Mutating a minibinder against a DUF739 family protein

The target is a DUF739 family protein from Actinomycetaceae.

Target sequence: MTLCATVGHMETIGTGGFDNANTAIGSVLNQYLFECDITKTHFAQVLNANKSVLSRKLRGRVTWSATEIATAAAFLGLEPNDIMPTMQIDGGKVYWQPAPYKPGYARPRTDLLCPRKDSNLRPTA

Starting binder sequence: VNDDDLEVVYHVFLSDGQLLQFLKNDDRAFVRHFRREGGEYILIREIELPYNPDDGNAALRAQIYEYIRRARQ

The structures and binding effects described here, however plausible, are all computed predictions rather than measurements.

Does valine in place of the binder's Arg61 reduce its predicted affinity? Yes, it reduces it. From the binder's helix, the arginine forms a salt bridge with target Asp37, lies against target Phe34 and Glu35, and hydrogen-bonds to the Phe34 backbone. Valine probably lacks the reach and charge for this, though the variant cannot be placed reliably on the target. The starting design remains the baseline, the best design so far, on which each new mutation is made.

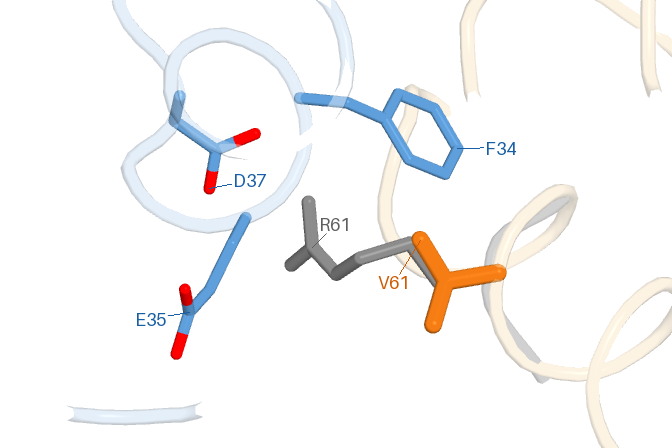
Valine (orange) in place of Arg61 (gray), laid onto the earlier pose, with target Phe34, Glu35 and Asp37 in blue. Only one of the repeated predictions is pictured each time, with dashes for its possible hydrogen bonds; the text goes by what most predictions agree on, which may be fewer bonds.

Is the variant with glutamine in place of His11 predicted to be a poorer binder than the baseline? No, it is about equivalent, and it is not kept. This first-strand position retains its backbone hydrogen bond to target Gln31 but loses side-chain bonds to target Ser27 and Gln31 and contact with Pro98. The binder also shifts, so the histidine's contacts may be dispensable or offset elsewhere.

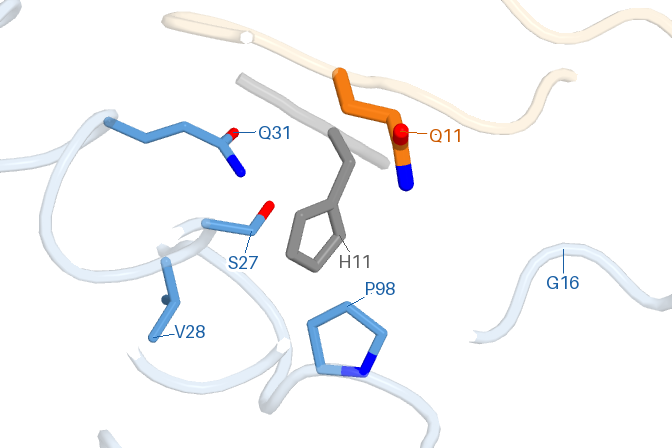
Glutamine in place of His11, with target Ser27, Gln31 and Pro98.

How is predicted binding affected by arginine in place of Tyr10? Positively, and this variant becomes the baseline. The tyrosine, on the first strand, rests against target Gln31 and Tyr101, while arginine touches only Tyr101. The pose shifts, bringing binder Arg61 against target Asp37 and breaking the salt bridge from binder Arg36 to target Asp90. These contacts do not clearly explain the gain.

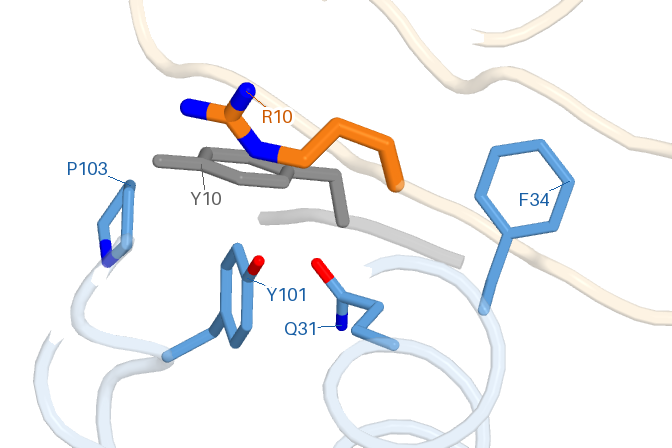
Arginine in place of Tyr10, with target Gln31 and Tyr101.

Does glutamate in place of Asp4 make modelled binding tighter, looser or the same? About the same, so the baseline stands. This loop residue gives up a backbone hydrogen bond to target Arg59 and, in a shifted pose, only grazes the target's Arg59 and Arg61. Either acid seems acceptable here.

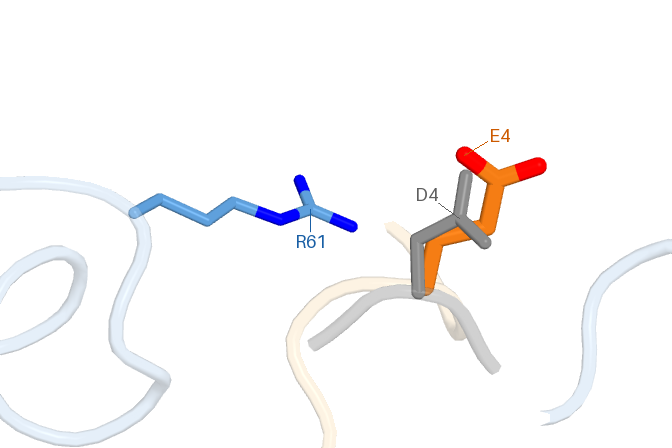
Glutamate in place of Asp4, with target Arg61.

Would one expect the variant with proline in place of Lys24 to bind less well than the baseline? Yes, far weaker binding is expected. The second-strand lysine lies against target Phe34, whereas the variant finds no dependable pose. Proline lacks the backbone hydrogen that pairs strands, so it may disrupt the binder's sheet.

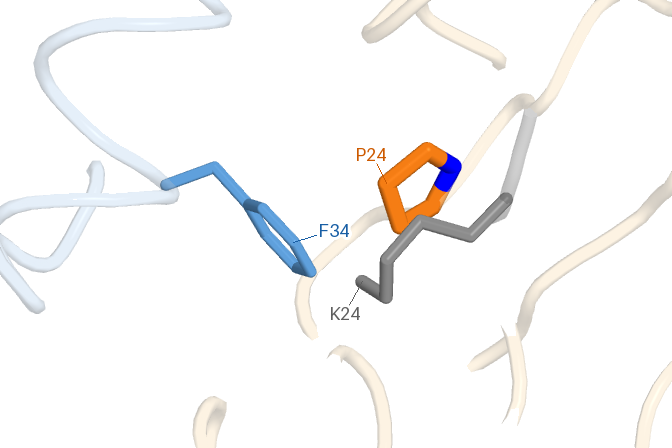
Proline in place of Lys24, with target Phe34.

Does tyrosine in place of His11 lower the computed affinity? Yes, it lowers it. In the baseline, this position makes a backbone hydrogen bond to target Gln31. Tyrosine loses it and leans on target Ile13 instead, which suggests that accommodating the larger ring costs more than the new contact returns.

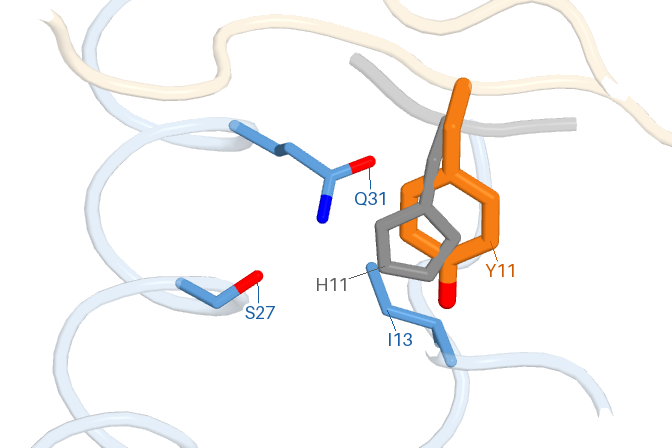
Tyrosine in place of His11, with target Ile13, Ser27 and Gln31.

With histidine in place of Arg10, is the variant a poorer binder in the predictions? Yes, a poorer one. Histidine keeps the contact with target Tyr101 and adds packing and a hydrogen bond with target Gln31. But the binder moves, its Glu7 loses a hydrogen bond to target Asn30, and its Arg61 sits less closely against target Asp37. Those losses may outweigh the local gain.

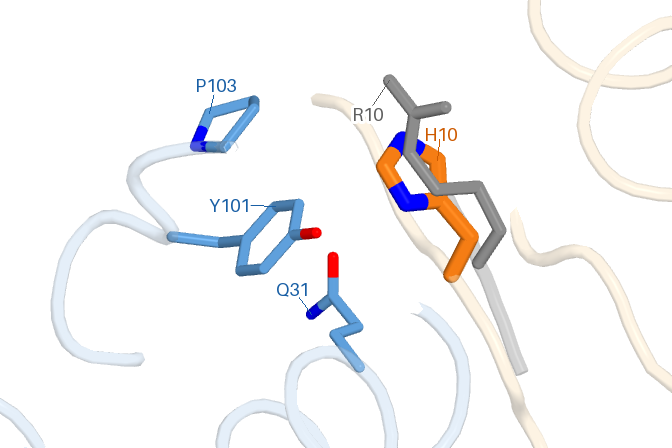
Histidine in place of Arg10, with target Gln31, Tyr101 and Pro103.

What does proline in place of Val9 do to predicted binding? It harms it greatly. The valine presses against target Phe34 from the first strand, and without it no trustworthy pose emerges. Proline probably distorts a strand whose neighboring residues hydrogen-bond to the target through their backbone.

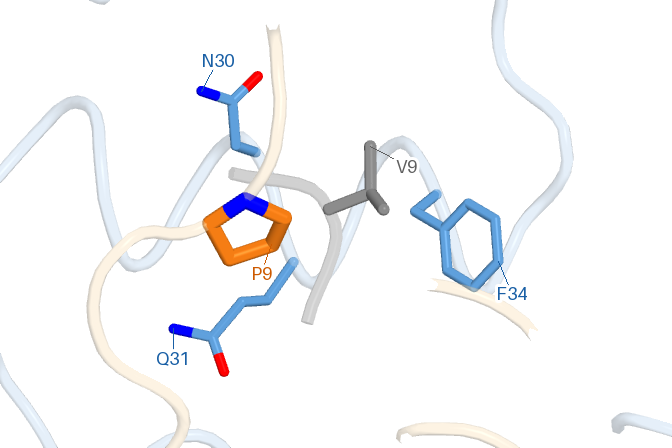
Proline in place of Val9, with target Asn30, Gln31 and Phe34.

What is the verdict on tyrosine in place of Glu7: tighter, looser or unchanged binding? Looser, by prediction. The first-strand glutamate forms a salt bridge with target Lys40, hydrogen-bonds to target Asn30 and Ser55, and touches Arg59. Tyrosine merely rests against Asn30 and Lys40, and binder Val8 loses its backbone hydrogen bond to Asn30. The ring may be too bulky for this site.

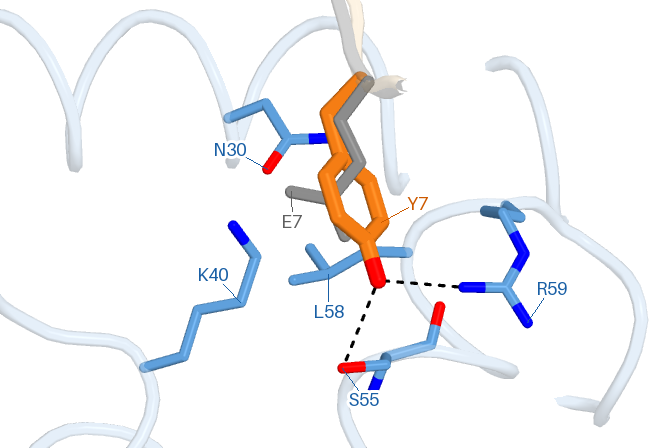
Tyrosine in place of Glu7, with target Asn30, Lys40 and Ser55.

Should one anticipate weaker binding with glutamine in place of Leu60? Yes, weaker binding is predicted. Both side chains reach target Phe34 from the binder's helix, but a polar amide is probably a poorer partner for that ring. The pose also shifts, separating binder Arg10 from target Tyr101 and binder Glu7 from target Asn30 and Arg59.

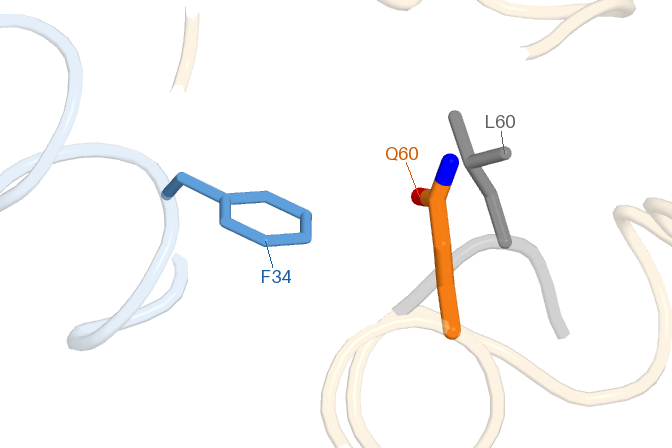
Glutamine in place of Leu60, with target Phe34.

Does glutamine in place of the binder's Arg61 reduce the modelled affinity? Yes, it does. Glutamine still lies against target Phe34 and Glu35 and hydrogen-bonds to their backbone, but it cannot form the salt bridge with target Asp37. Since valine also fares worse, the positive charge seems to matter.

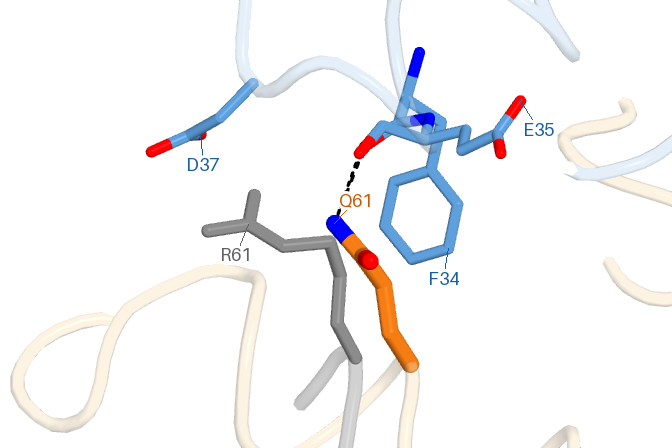
Glutamine in place of Arg61, with target Phe34, Glu35 and Asp37.

Does arginine in place of Glu7 make a poorer binder than the baseline? Yes, it is predicted to. Arginine touches and hydrogen-bonds to target Asn30 but gives up target Lys40, Ser55 and Arg59. The binder shifts, and its Val8 again loses the backbone bond to Asn30. A positive charge is probably unwelcome beside Lys40 and Arg59.

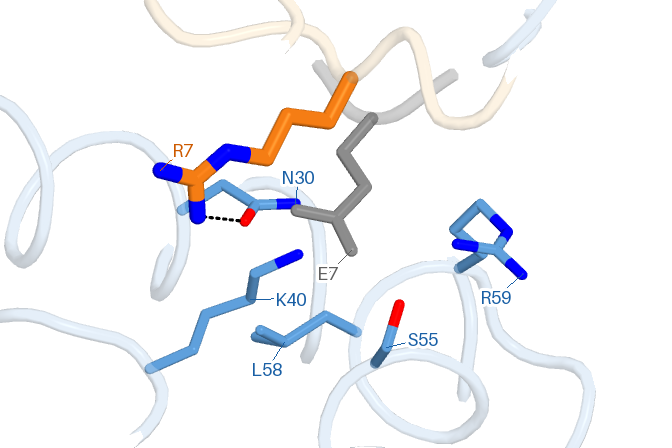
Arginine in place of Glu7, with target Asn30, Lys40 and Arg59.

How does computed binding respond to proline in place of Glu7? Negatively. Proline only brushes target Asn30 and Lys40, leaving the glutamate's interactions unreplaced. Elsewhere, target Glu11 gains a salt bridge with binder Arg32 and a backbone hydrogen bond with binder Leu43, but also comes near the like-charged binder Glu46. The gains apparently fail to cover the losses.

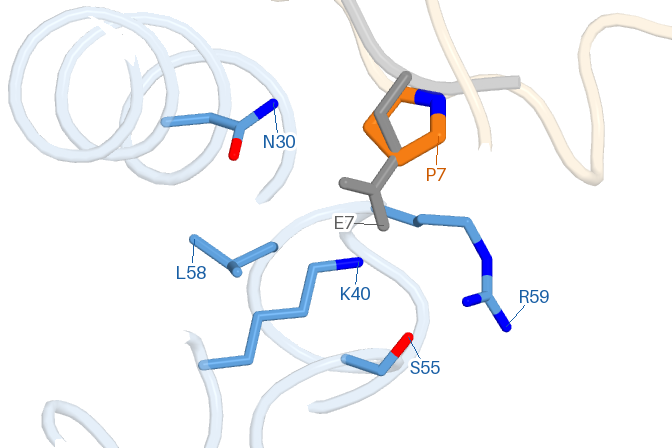
Proline in place of Glu7, with target Asn30 and Lys40.

Is binding tighter, looser or the same with threonine in place of Glu7? It is modelled as looser. Threonine hydrogen-bonds to target Lys40 but seems too short to cover the rest of the site. The backbone bond from binder Val8 to target Asn30 disappears as well.

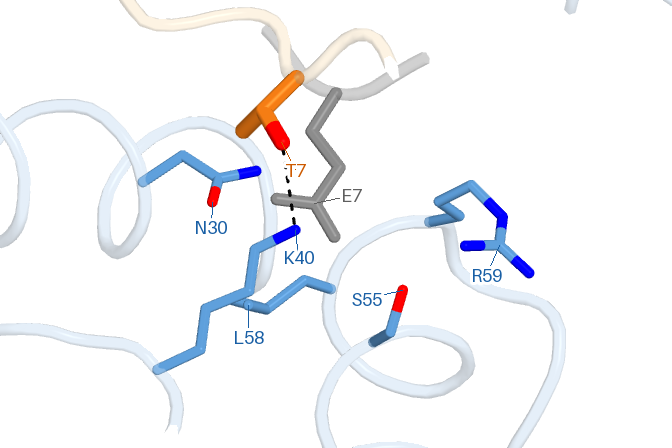
Threonine in place of Glu7, with target Asn30, Lys40 and Ser55.

Would one expect the variant with phenylalanine in place of Leu60 to bind less well? Yes, that is the prediction. The new ring still meets target Phe34, while target Asp37 gains a hydrogen bond from binder Asn57 and loses its packing with binder Arg61. With glutamine also worse, leucine's shape may count as well as its nonpolar character.

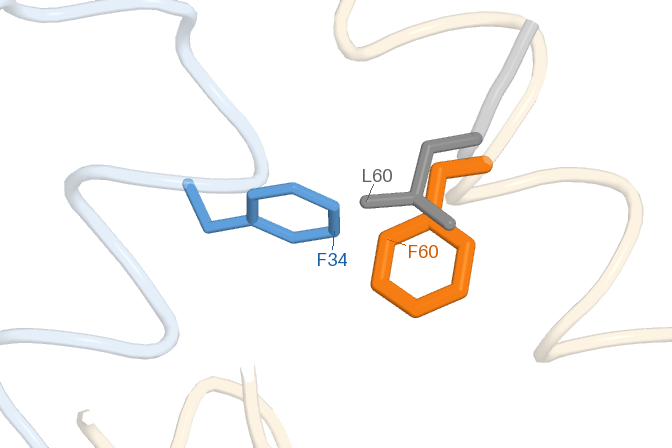
Phenylalanine in place of Leu60, with target Phe34.

Does arginine in place of His11 reduce the predicted affinity? No, it raises it greatly, and the mutation joins Arg10 in the baseline. Arginine keeps the backbone hydrogen bond to target Gln31 and extends to a target loop, bonding to the backbone of Gly16 and lying against Phe18. Binder Leu43 also pairs its backbone with target Glu11, and binder Ile47 meets target Cys4. A long side chain tipped with hydrogen-bond donors probably secures this loop as histidine, glutamine and tyrosine do not.

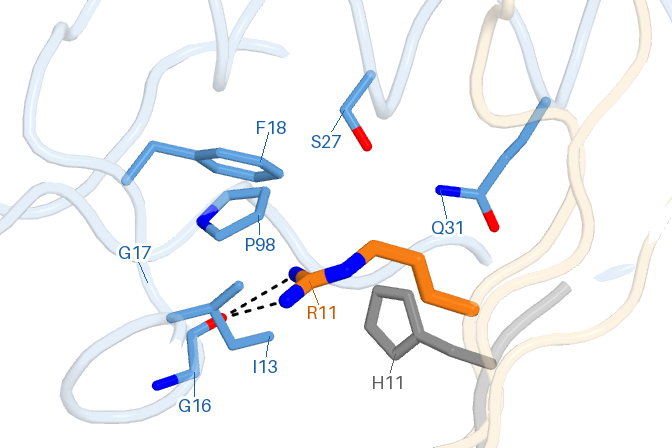
Arginine in place of His11, with target Gly16, Phe18 and Gln31.

Is the variant with leucine in place of Glu7 a poorer binder than the baseline? No, it is predicted to be a better one, and it is carried forward. The salt bridge and side-chain hydrogen bonds go, as does the contact of binder Ile47 with target Cys4. In return, leucine nestles among target Asn30, Lys40, Leu58 and Arg59, while binder Val8 keeps its backbone bond. Lysine and arginine have long hydrocarbon stems, which with Leu58 probably form a nonpolar hollow. No other residue tried here reaches Leu58.

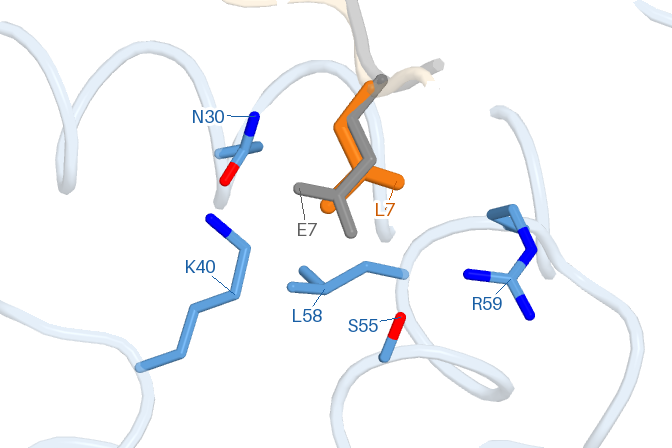
Leucine in place of Glu7, with target Asn30, Lys40, Leu58 and Arg59.

How is modelled binding affected by serine in place of Val8? Very negatively. The backbone hydrogen bond to target Asn30 survives, but binder Arg10 leaves target Tyr101, and backbone bonds break between binder Arg11 and target Gln31 and between binder Tyr41 and target Ile13. Valine favors strands more than serine does, so it may hold the first strand in shape for its neighbors.

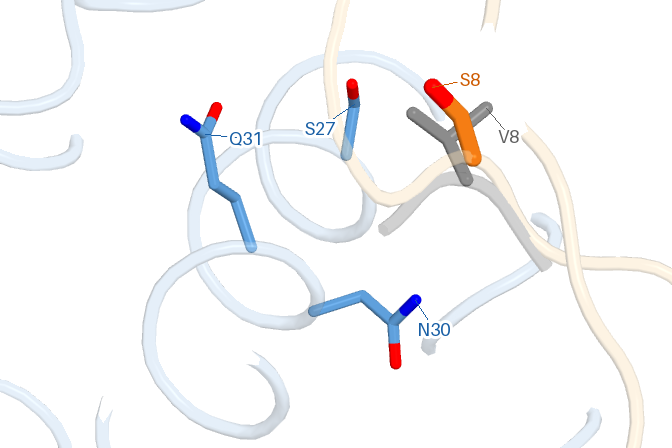
Serine in place of Val8, with target Ser27, Asn30 and Gln31.

The best design overall has leucine in place of Glu7, arginine in place of Tyr10 and arginine in place of His11, and it is predicted to bind far better than the starting design.

Final binder sequence: VNDDDLLVVRRVFLSDGQLLQFLKNDDRAFVRHFRREGGEYILIREIELPYNPDDGNAALRAQIYEYIRRARQ

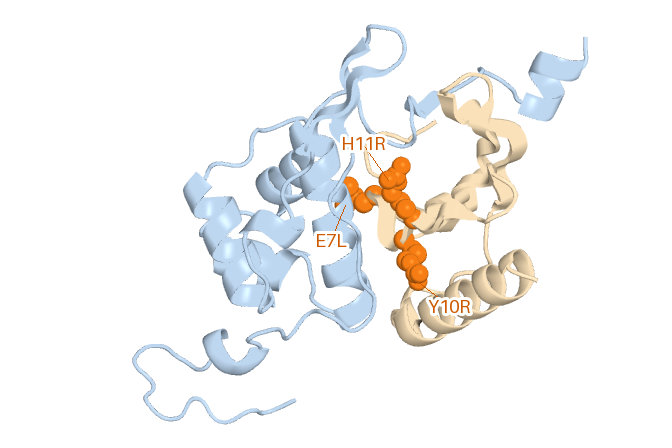
The final complex, with the target pale blue, the binder pale orange and the mutated side chains as orange spheres.

What, then, does this target want from a binder? The predictions favor an intact first strand, with backbone hydrogen bonds from binder positions 8 and 11 to target Asn30 and Gln31. On that strand they prefer leucine at 7, reaching target Leu58 despite the charged surroundings, valines at 8 and 9, arginine at 10 against target Tyr101, and above all arginine at 11, reaching target Gly16 and Phe18. Binder Tyr41 and Leu43 add backbone pairing with target Glu11, Ile13 and Gly14, though no mutation tests them.

The predictions also favor surrounding target Phe34 with binder Val9, Lys24, Asn57, Leu60, Arg61 and Ile64, with a medium-sized aliphatic side chain at 60 and a long, positive one at 61 for target Asp37. They argue against tyrosine, arginine, threonine or proline at 7, histidine at 10, tyrosine at 11, glutamine or phenylalanine at 60, and loss of the charge at 61. Most of all, they discourage mutations likely to unsettle the binder's sheet: serine at 8 and proline at 9 or 24.